The target is a surface antigen domain-containing protein from Hyphomicrobiales. Its binding site lies mostly across the face of several β-strands, where small polar side chains sit among a few hydrophobic and charged ones, with loop residues completing the surface.

Target sequence: MGGFSIDKAAPDTSTITGSVKQDKPAEADAGKLSDQSTIKSIVSALDFTQWGKKPVPWSNASTGSQGTITSISQTDSNNQLCRRFQTSREAFDGVSIYRGETCMQPGGQWTLTSFAPL

The binder is a 63-residue miniprotein that lays two helices against this site.

Starting binder sequence: SEDERDDRMERKIERLREYYKRKLERGEGEDRERLRRIIREIEEFLRAFREYRRERRRRRRAQ

Co-folded model of the target and the binder:
Amino acid sequence: MGGFSIDKAAPDTSTITGSVKQDKPAEADAGKLSDQSTIKSIVSALDFTQWGKKPVPWSNASTGSQGTITSISQTDSNNQLCRRFQTSREAFDGVSIYRGETCMQPGGQWTLTSFAPL
Amino acid sequence: SEDERDDRMERKIERLREYYKRKLERGEGEDRERLRRIIREIEEFLRAFREYRRERRRRRRAQ
């Protein structure tokens, strides 16, 4: 049950544990995808006329991850509205900074077009 | 509190910056140009985060 551990209160750095011998990449990817969806939703929902370019904290109770979205900018190029941003992401396995972009599609929905660590 | 959460986040990002600085100094594992770029982007994040914290403190004092 890698990736689905909800309560990881104390990582054991010196003891061999038999409960997490198969860390599957798909389960780690699922947690990251869930965090991406959380971040995308926040960036997409911002009201740029009111928001004032302030960093935006986020958390994802499903994964236990949290972070702060910064440097959010909006461009309108080729009739496509996009928002670029940076965010910290603190997951159970550490903290990283990511660059991301989400763009509005025809029909008004936002799609995360990139999300990658520095 | 918000201040304690922000302190923890800032310290973790500062440690991330120091980690990459040490990798650059030791010539470990990766292209030096990529490491410099990573350090620069972390520093950009820290500047934005620190400004955010200052702005929030100003608003609390004005209340």
């Amino acid at each position: 049950m890698g990736g689905f551990s909800i309560d990881k209160a104390a990582p054991d750095t010196s003891t061999i544990t038999g409960s997490v011998k198969q860390d599957k990449p798909a389960e780690a990817d699922a947690g990251k995808l869930s965090d991406q969806s959380t971040i995308k939703s926040i960036v997409s929902a911002l009201d740029f006329t009111q928001w004032g370019k302030k960093p935006v904290p986020w958390s994802n109770a499903s994964t236990g991850s949290q972070g702060t979205i910064t440097s959010i900018s909006q461009t309108d190029s080729n009739n496509q509205l996009c928002r670029r941003f940076q965010t910290s992401r603190e997951a159970f396995d550490g903290v990283s900074i990511y660059r991301g972009e989400t763009c509005m599609q025809p029909g008004g929905q936002w799609t995360l077009t990139s999300f990658a660590p520095l | 509190s918000e201040d304690e959460r922000d302190d923890r986040m800032e310290r973790k990002i500062e440690r991330l910056r120091e980690y990459y600085k040490r990798k650059l100094e030791r010539g470990e594992g990766e292209d030096r140009e990529r490491l410099r770029r990573i350090i620069r982007e972390i520093e950009e994040f820290l500047r934005a985060f620190r400004e955010y914290r200052r702005e929030r403190r100003r608003r609390r004092r004005a209340q």

In the starting complex, the binder's first helix meets Glu90, Val95, Ser96 and Ile97 of the target. The second helix runs from the target's Leu118 and Arg99, across Ile97, Ser88, Thr87, Thr70 and Thr68, to Pro55. All structures and binding effects here come from a computer model's assessment of the interface, and none is measured. Each candidate makes one mutation in the baseline, the best binder so far.

## Candidate 1: Ile13 to Lys

Mutating Ile13 to Lys is predicted to weaken binding greatly. Ile13, on the first helix, rests against the target's Ile97, and with lysine there the binder can no longer be placed reliably. The likely problem is a charge introduced where two hydrophobic side chains meet. The starting design remains the baseline.

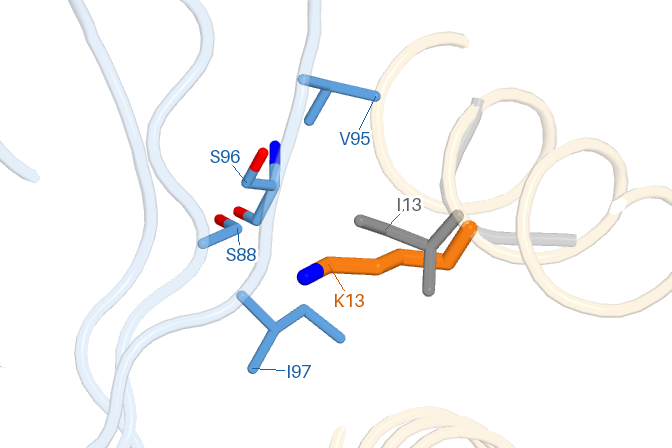
Ile13 to Lys, overlaid on the baseline pose, with the old side chain in gray, the new one in orange and target residues Ser88, Val95, Ser96 and Ile97 in blue. Here and below, any dashes link polar atoms that lie close in one sampled model; the description keeps to bonds found in a majority of the models.

## Candidate 2: Met9 to Phe

With Met9 changed to Phe, predicted binding is sharply reduced. This first-helix methionine only grazes the target's Gly67, Ser88 and Glu90, yet the mutant has no well-defined binding mode. Light contact need not mean spare room: a flexible chain may fit where a rigid ring cannot.

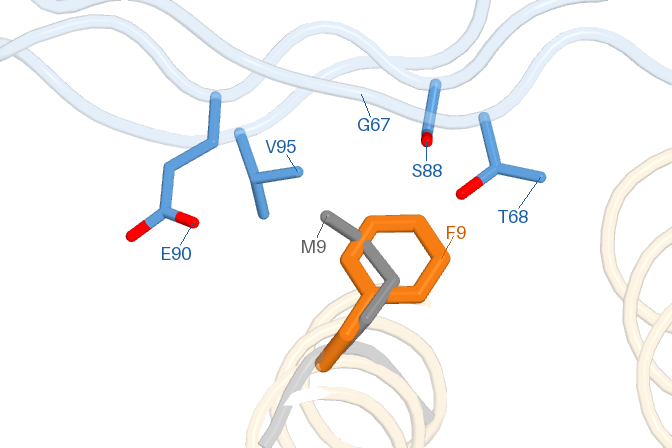
Met9 to Phe, overlaid on the baseline pose, near target residues Gly67, Thr68, Ser88, Glu90 and Val95.

## Candidate 3: Ala48 to Tyr

Ala48 to Tyr, on the second helix, is computed to be unfavorable. Alanine touches the target's Thr70. Tyrosine keeps that contact and reaches the neighboring Ser71, while the binder's Met9 settles against target Ser88. These added contacts do not explain the loss, and they show that touching more of the target is no guarantee of improvement.

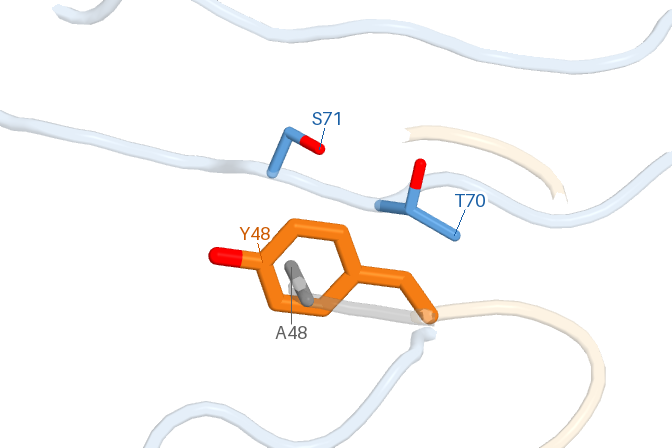
Ala48 to Tyr beside the target's Thr70 and Ser71.

## Candidate 4: Tyr52 to Ser

The Tyr52 to Ser candidate is predicted to bind more weakly. Tyr52 lies a turn further along the second helix, against Pro55 in a target loop. Serine still reaches the proline, and the binder's Met9 again picks up target Ser88. Aromatic rings stack well on proline, however, and a small polar side chain probably makes a poor substitute.

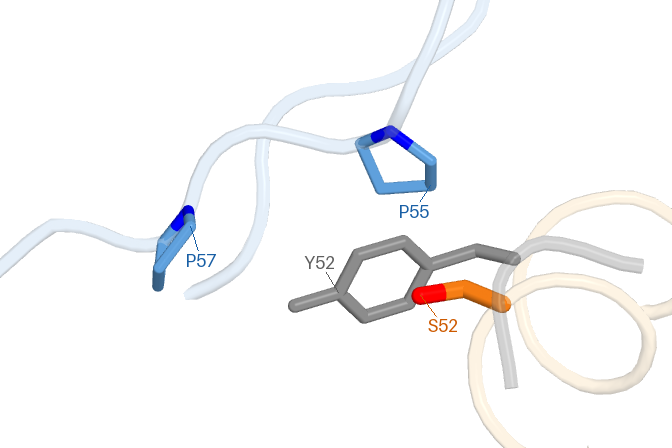
Tyr52 to Ser with the target's Pro55 and Pro57.

## Candidate 5: Tyr19 to Arg

Changing Tyr19 to Arg is predicted to improve binding. Neither side chain at this first-helix position makes a persistent contact with the target, so the contacts offer no explanation. Arginine favors helices and tolerates solvent well, which may help indirectly, as might its charge. This candidate becomes the baseline, and Arg19 is carried forward.

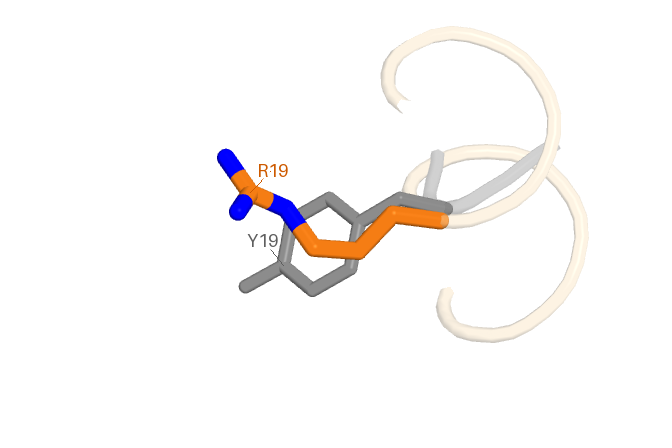
Tyr19 to Arg, with no target residue near enough to be drawn.

## Candidate 6: Glu41 to His

Predicted binding is reduced when Glu41 is mutated to His. From the second helix, the glutamate lies against the target's Arg99 and Leu118 and forms a salt bridge with the arginine. Histidine still touches both residues but has no negative charge to offer, so the missing salt bridge is the likely cost.

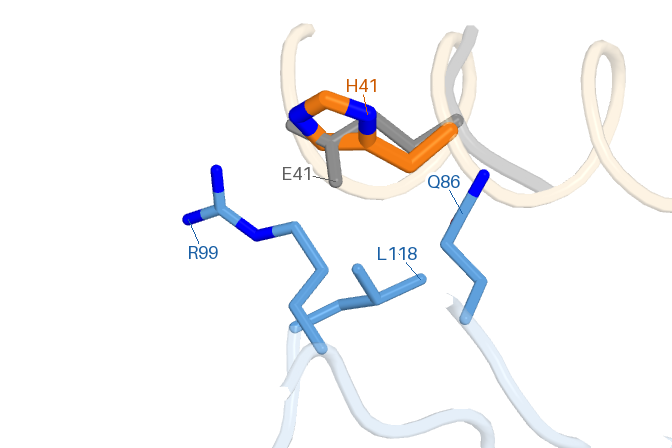
Glu41 to His among target residues Gln86, Arg99 and Leu118.

## Candidate 7: Tyr52 to Val

Tyr52 to Val is predicted to impair binding severely. Valine stays in touch with the target's Pro55, but on the other helix the binder's Ile13 loses contact with target Ile97. Hydrophobicity alone seems insufficient at position 52. Like serine, valine lacks a broad ring face, and its β-branched shape is also less comfortable in a helix.

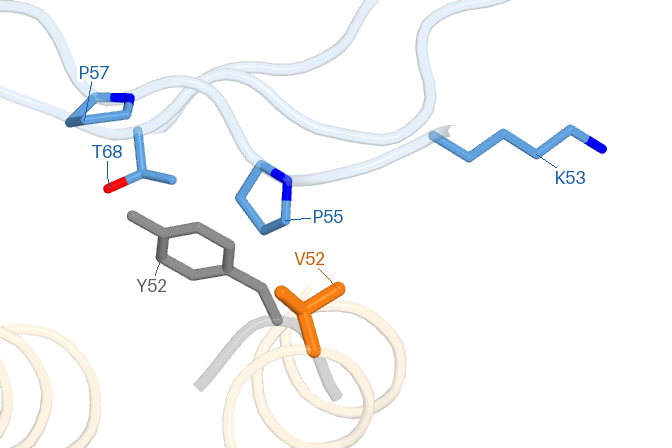
Tyr52 to Val near target residues Lys53, Pro55, Pro57 and Thr68.

## Candidate 8: Glu41 to Ala

Trimming Glu41 to Ala is computed to be highly unfavorable. Alanine retains contact with the target's Leu118 but loses Arg99 entirely, and a contact gained between the binder's Phe45 and target Thr68 does not compensate. Histidine gives up only the salt bridge, whereas alanine also gives up the packing against Arg99, which may explain the larger penalty.

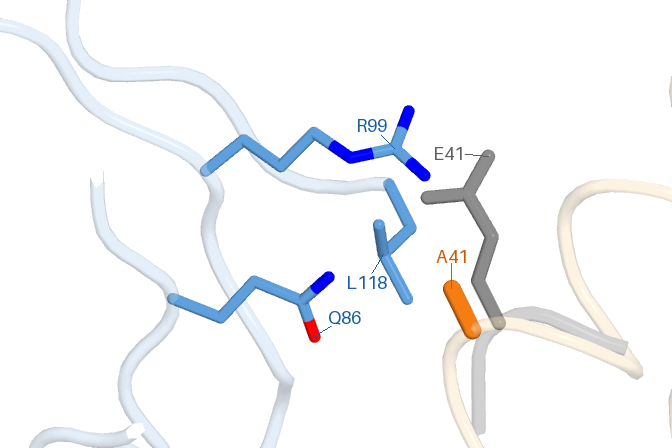
Glu41 to Ala with the target's Gln86, Arg99 and Leu118.

## Candidate 9: Ile38 to Pro

Mutating Ile38 to Pro is predicted to weaken binding. Both residues sit against the target's Leu118, so no partner is lost. The cause may lie in the backbone, since proline cannot donate the amide hydrogen bond that a helix relies on and could distort the second helix just ahead of Glu41.

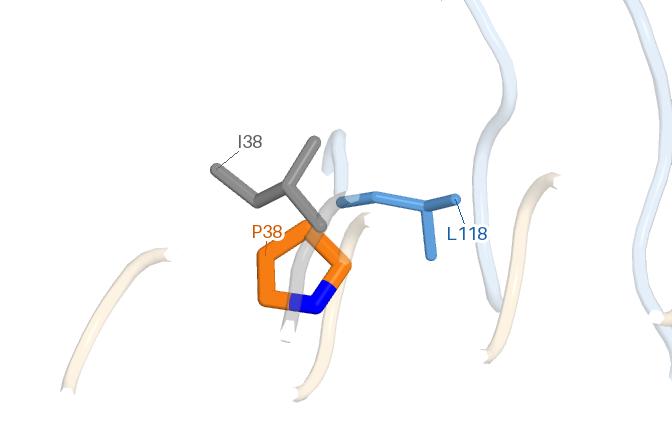
Ile38 to Pro next to the target's Leu118.

## Candidate 10: Glu41 to Trp

With Glu41 changed to Trp, the design is predicted to bind far more weakly. Where the baseline has a salt bridge to the target's Arg99 and contact with Leu118, the mutant yields no trustworthy docked arrangement. Tryptophan removes the charge, as histidine and alanine do, and probably adds more bulk than this spot can accept.

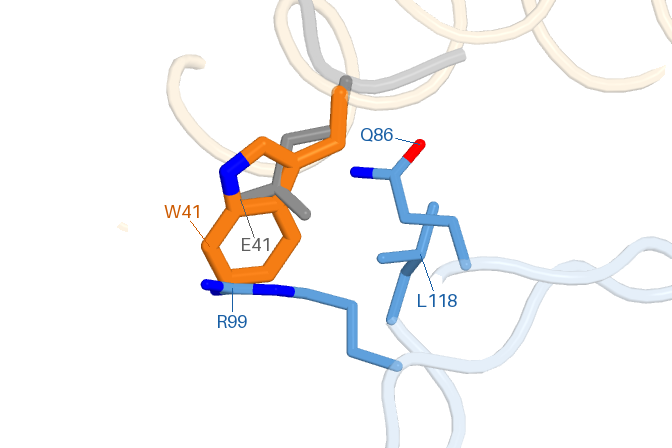
Glu41 to Trp alongside target residues Gln86, Arg99 and Leu118.

## Candidate 11: Phe45 to Thr

Predicted binding is greatly reduced by mutating Phe45 to Thr. In the baseline, this second-helix ring spreads over the target's Thr70, Thr87, Ser88 and Ile97, in the middle of the site. With threonine, the binder's position becomes uncertain. The short target side chains here probably form a shallow floor that takes a large, flat group to cover.

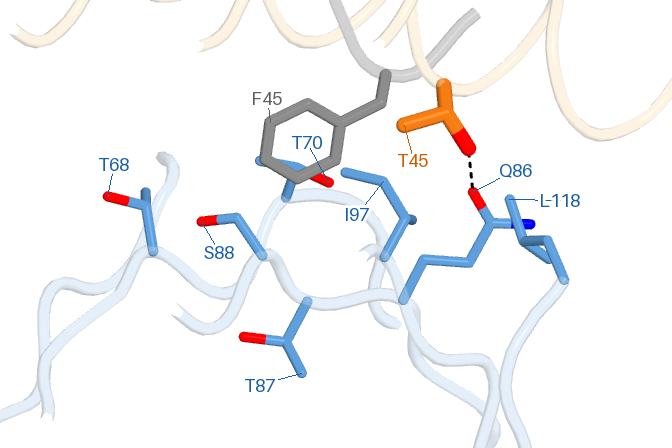
Phe45 to Thr with target residues including Thr70, Thr87, Ser88 and Ile97.

## Candidate 12: Phe45 to Ser

Phe45 to Ser is computed to be strongly unfavorable. Again no convincing complex emerges once the ring is taken off the patch around the target's Ser88 and Ile97. Although that patch is rich in hydroxyl groups, offering it another hydroxyl apparently cannot replace the surface that phenylalanine buries.

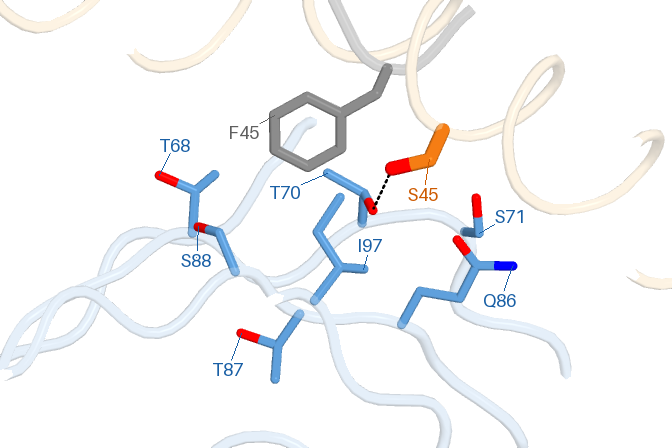
Phe45 to Ser with target residues including Thr68, Thr70, Gln86, Thr87, Ser88 and Ile97.

## Candidate 13: Lys12 to Gly

Mutating Lys12 to Gly is predicted to strengthen binding greatly. Lys12, on the first helix, lies against the target's Glu90 and Val95 and makes a salt bridge with the glutamate, whereas glycine merely brushes Val95. Other binder residues step in: Arg8 now pairs with Glu90, and Met9 nestles against the target's Ser88 and Val95. Meanwhile, the binder's Ile13 and Ala48 lose their respective contacts with target Ile97 and Thr70.

Losing a salt bridge and putting glycine in a helix would ordinarily both be costly. A plausible reading is that removing the long side chain lets the helix seat better on the strands, while Arg8 preserves the charge pairing. This candidate becomes the baseline, carrying both Gly12 and Arg19.

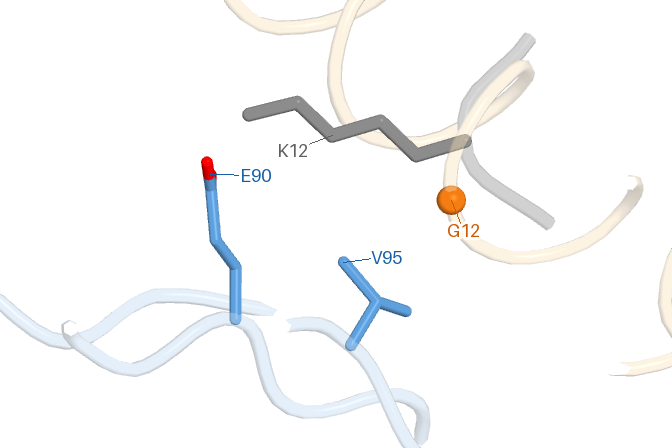
Lys12 to Gly opposite the target's Glu90 and Val95.

## Candidate 14: Phe45 to Leu

The Phe45 to Leu candidate is predicted to bind much more weakly. In the new baseline, the ring contacts the target's Thr70, Gln86, Thr87, Ser88 and Ile97. Leucine holds on to only Thr87 and Ile97, and the binder's Tyr52 loses a contact with target Thr68. Together with the threonine and serine results, this suggests that the position needs the breadth and flatness of the ring as well as its hydrophobicity.

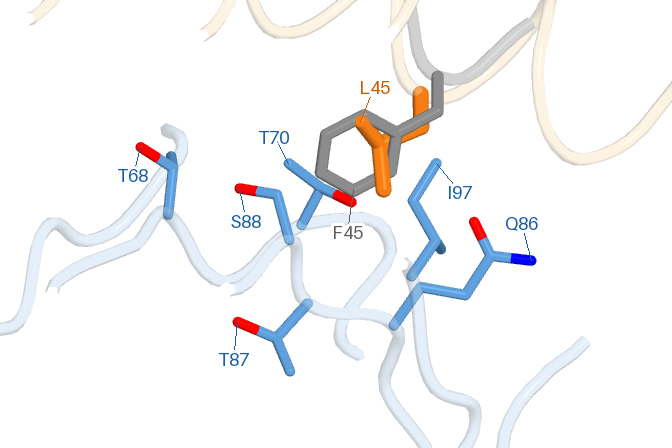
Phe45 to Leu over target residues Thr68, Thr70, Gln86, Thr87, Ser88 and Ile97.

## Candidate 15: Tyr52 to Trp

When Tyr52 is mutated to Trp, predicted binding is essentially unchanged. Tryptophan preserves the contacts with the target's Pro55 and Thr68 and extends to Pro57. Set beside serine and valine, it suggests that an aromatic face is what counts here, with no clear reward for a larger one. The baseline keeps Tyr52.

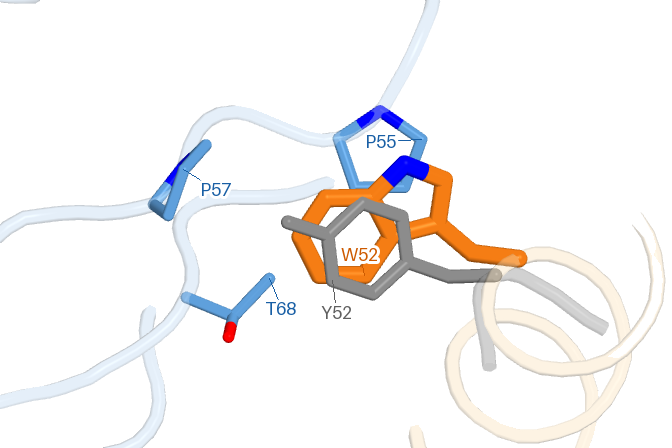
Tyr52 to Trp beside the target's Pro55, Pro57 and Thr68.

## Candidate 16: Glu25 to Ala

Glu25 to Ala is computed to be about neutral. The position lies late in the first helix, and neither glutamate nor alanine engages the target in any lasting way, which fits the lack of effect. The mutation is not carried forward.

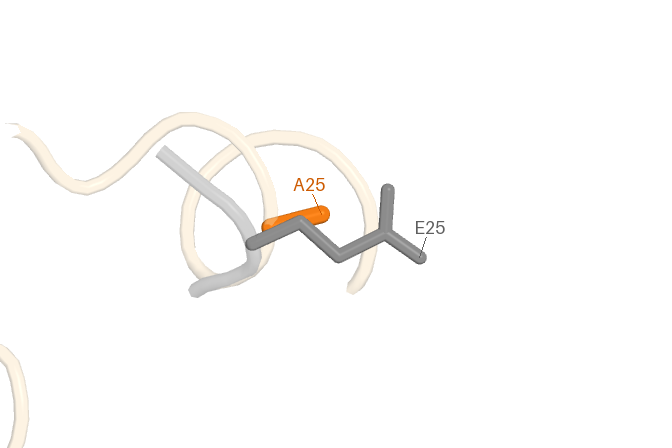
Glu25 to Ala, with no target residue close enough to appear.

## Candidate 17: Met9 to Asn

Changing Met9 to Asn is predicted to impair binding substantially. Methionine now fits against the target's Gln66, Ser88 and Val95, whereas asparagine only skims Gly67, Ser88 and Glu90. The binder's Arg5 gains a hydrogen bond to target Gln66, but its Tyr52 loses target Thr68. Asparagine is probably too short and polar, and phenylalanine too bulky and rigid, for a space that suits a slender nonpolar chain.

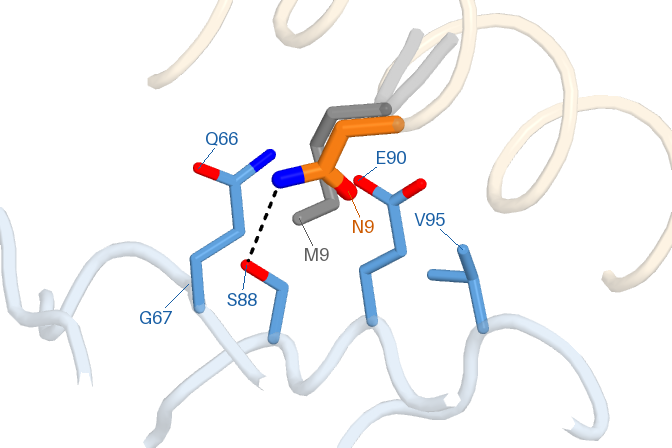
Met9 to Asn among target residues Gln66, Gly67, Ser88, Glu90 and Val95.

## Candidate 18: Phe49 to Ser

With Phe49 mutated to Ser, predicted binding is steeply reduced. Phe49, a helical turn beyond Phe45, covers the target's Thr68, while serine makes no stable contact. The loss spreads to both helices: the binder's Met9, Leu16 and Tyr52 part from the target's Val95, Ile97 and Thr68, respectively. The ring may therefore help hold the helices in their binding arrangement. Phe49 stays.

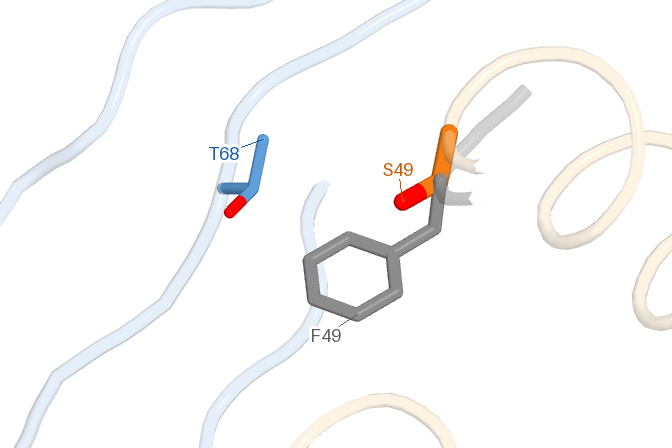
Phe49 to Ser next to the target's Thr68.

## The final design

The best design is candidate 13, which combines Tyr19 to Arg with Lys12 to Gly. It is predicted to bind far more tightly than the starting design, and its interface is modelled with confidence.

Final binder sequence: SEDERDDRMERGIERLRERYKRKLERGEGEDRERLRRIIREIEEFLRAFREYRRERRRRRRAQ

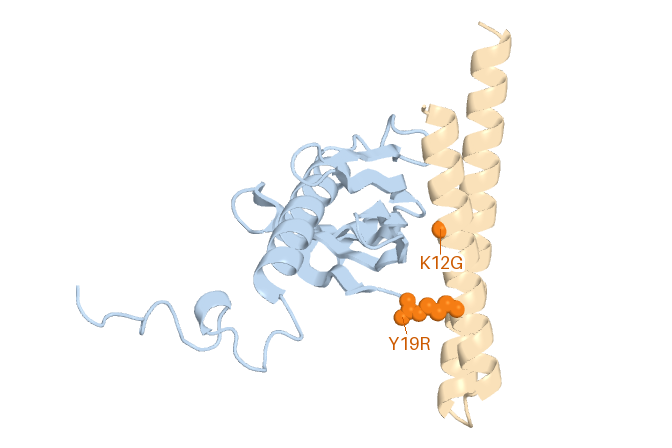
The whole final complex, with the target in pale blue, the binder in pale orange and the mutated residues, Gly12 and Arg19, as orange spheres.

## What this target wants from a binder

The predictions favor a stripe of aromatic side chains along the binder's second helix. Phe45 covers the shallow patch around the target's Thr70, Thr87, Ser88 and Ile97, Phe49 lies over target Thr68, and either tyrosine or tryptophan at position 52 meets target Pro55. They also favor glutamate at binder position 41, which in the final model pairs with the target's Arg99 and hydrogen-bonds to Gln86. Aliphatic binder residues complete the surface, with Ile38 on target Leu118, and Leu16 and Ile42, both untested, on target Ile97.

On the first helix, the predictions favor a flexible nonpolar methionine at position 9 and glycine over lysine at position 12, with Arg8 supplying the positive partner for the target's Glu90. Arginine is preferred to tyrosine at position 19, although no direct contact accounts for it.

They argue against replacing the binder's interface rings with small polar or aliphatic side chains, removing the acid at position 41, or placing lysine at 13, proline at 38, tyrosine at 48, or phenylalanine or asparagine at 9. Extra contacts from larger side chains bring no predicted gain in these candidates. What the predictions appear to reward is helices that sit snugly on the strands, with flat rings over the shallow surface and complementary charges facing the target's Glu90 and Arg99.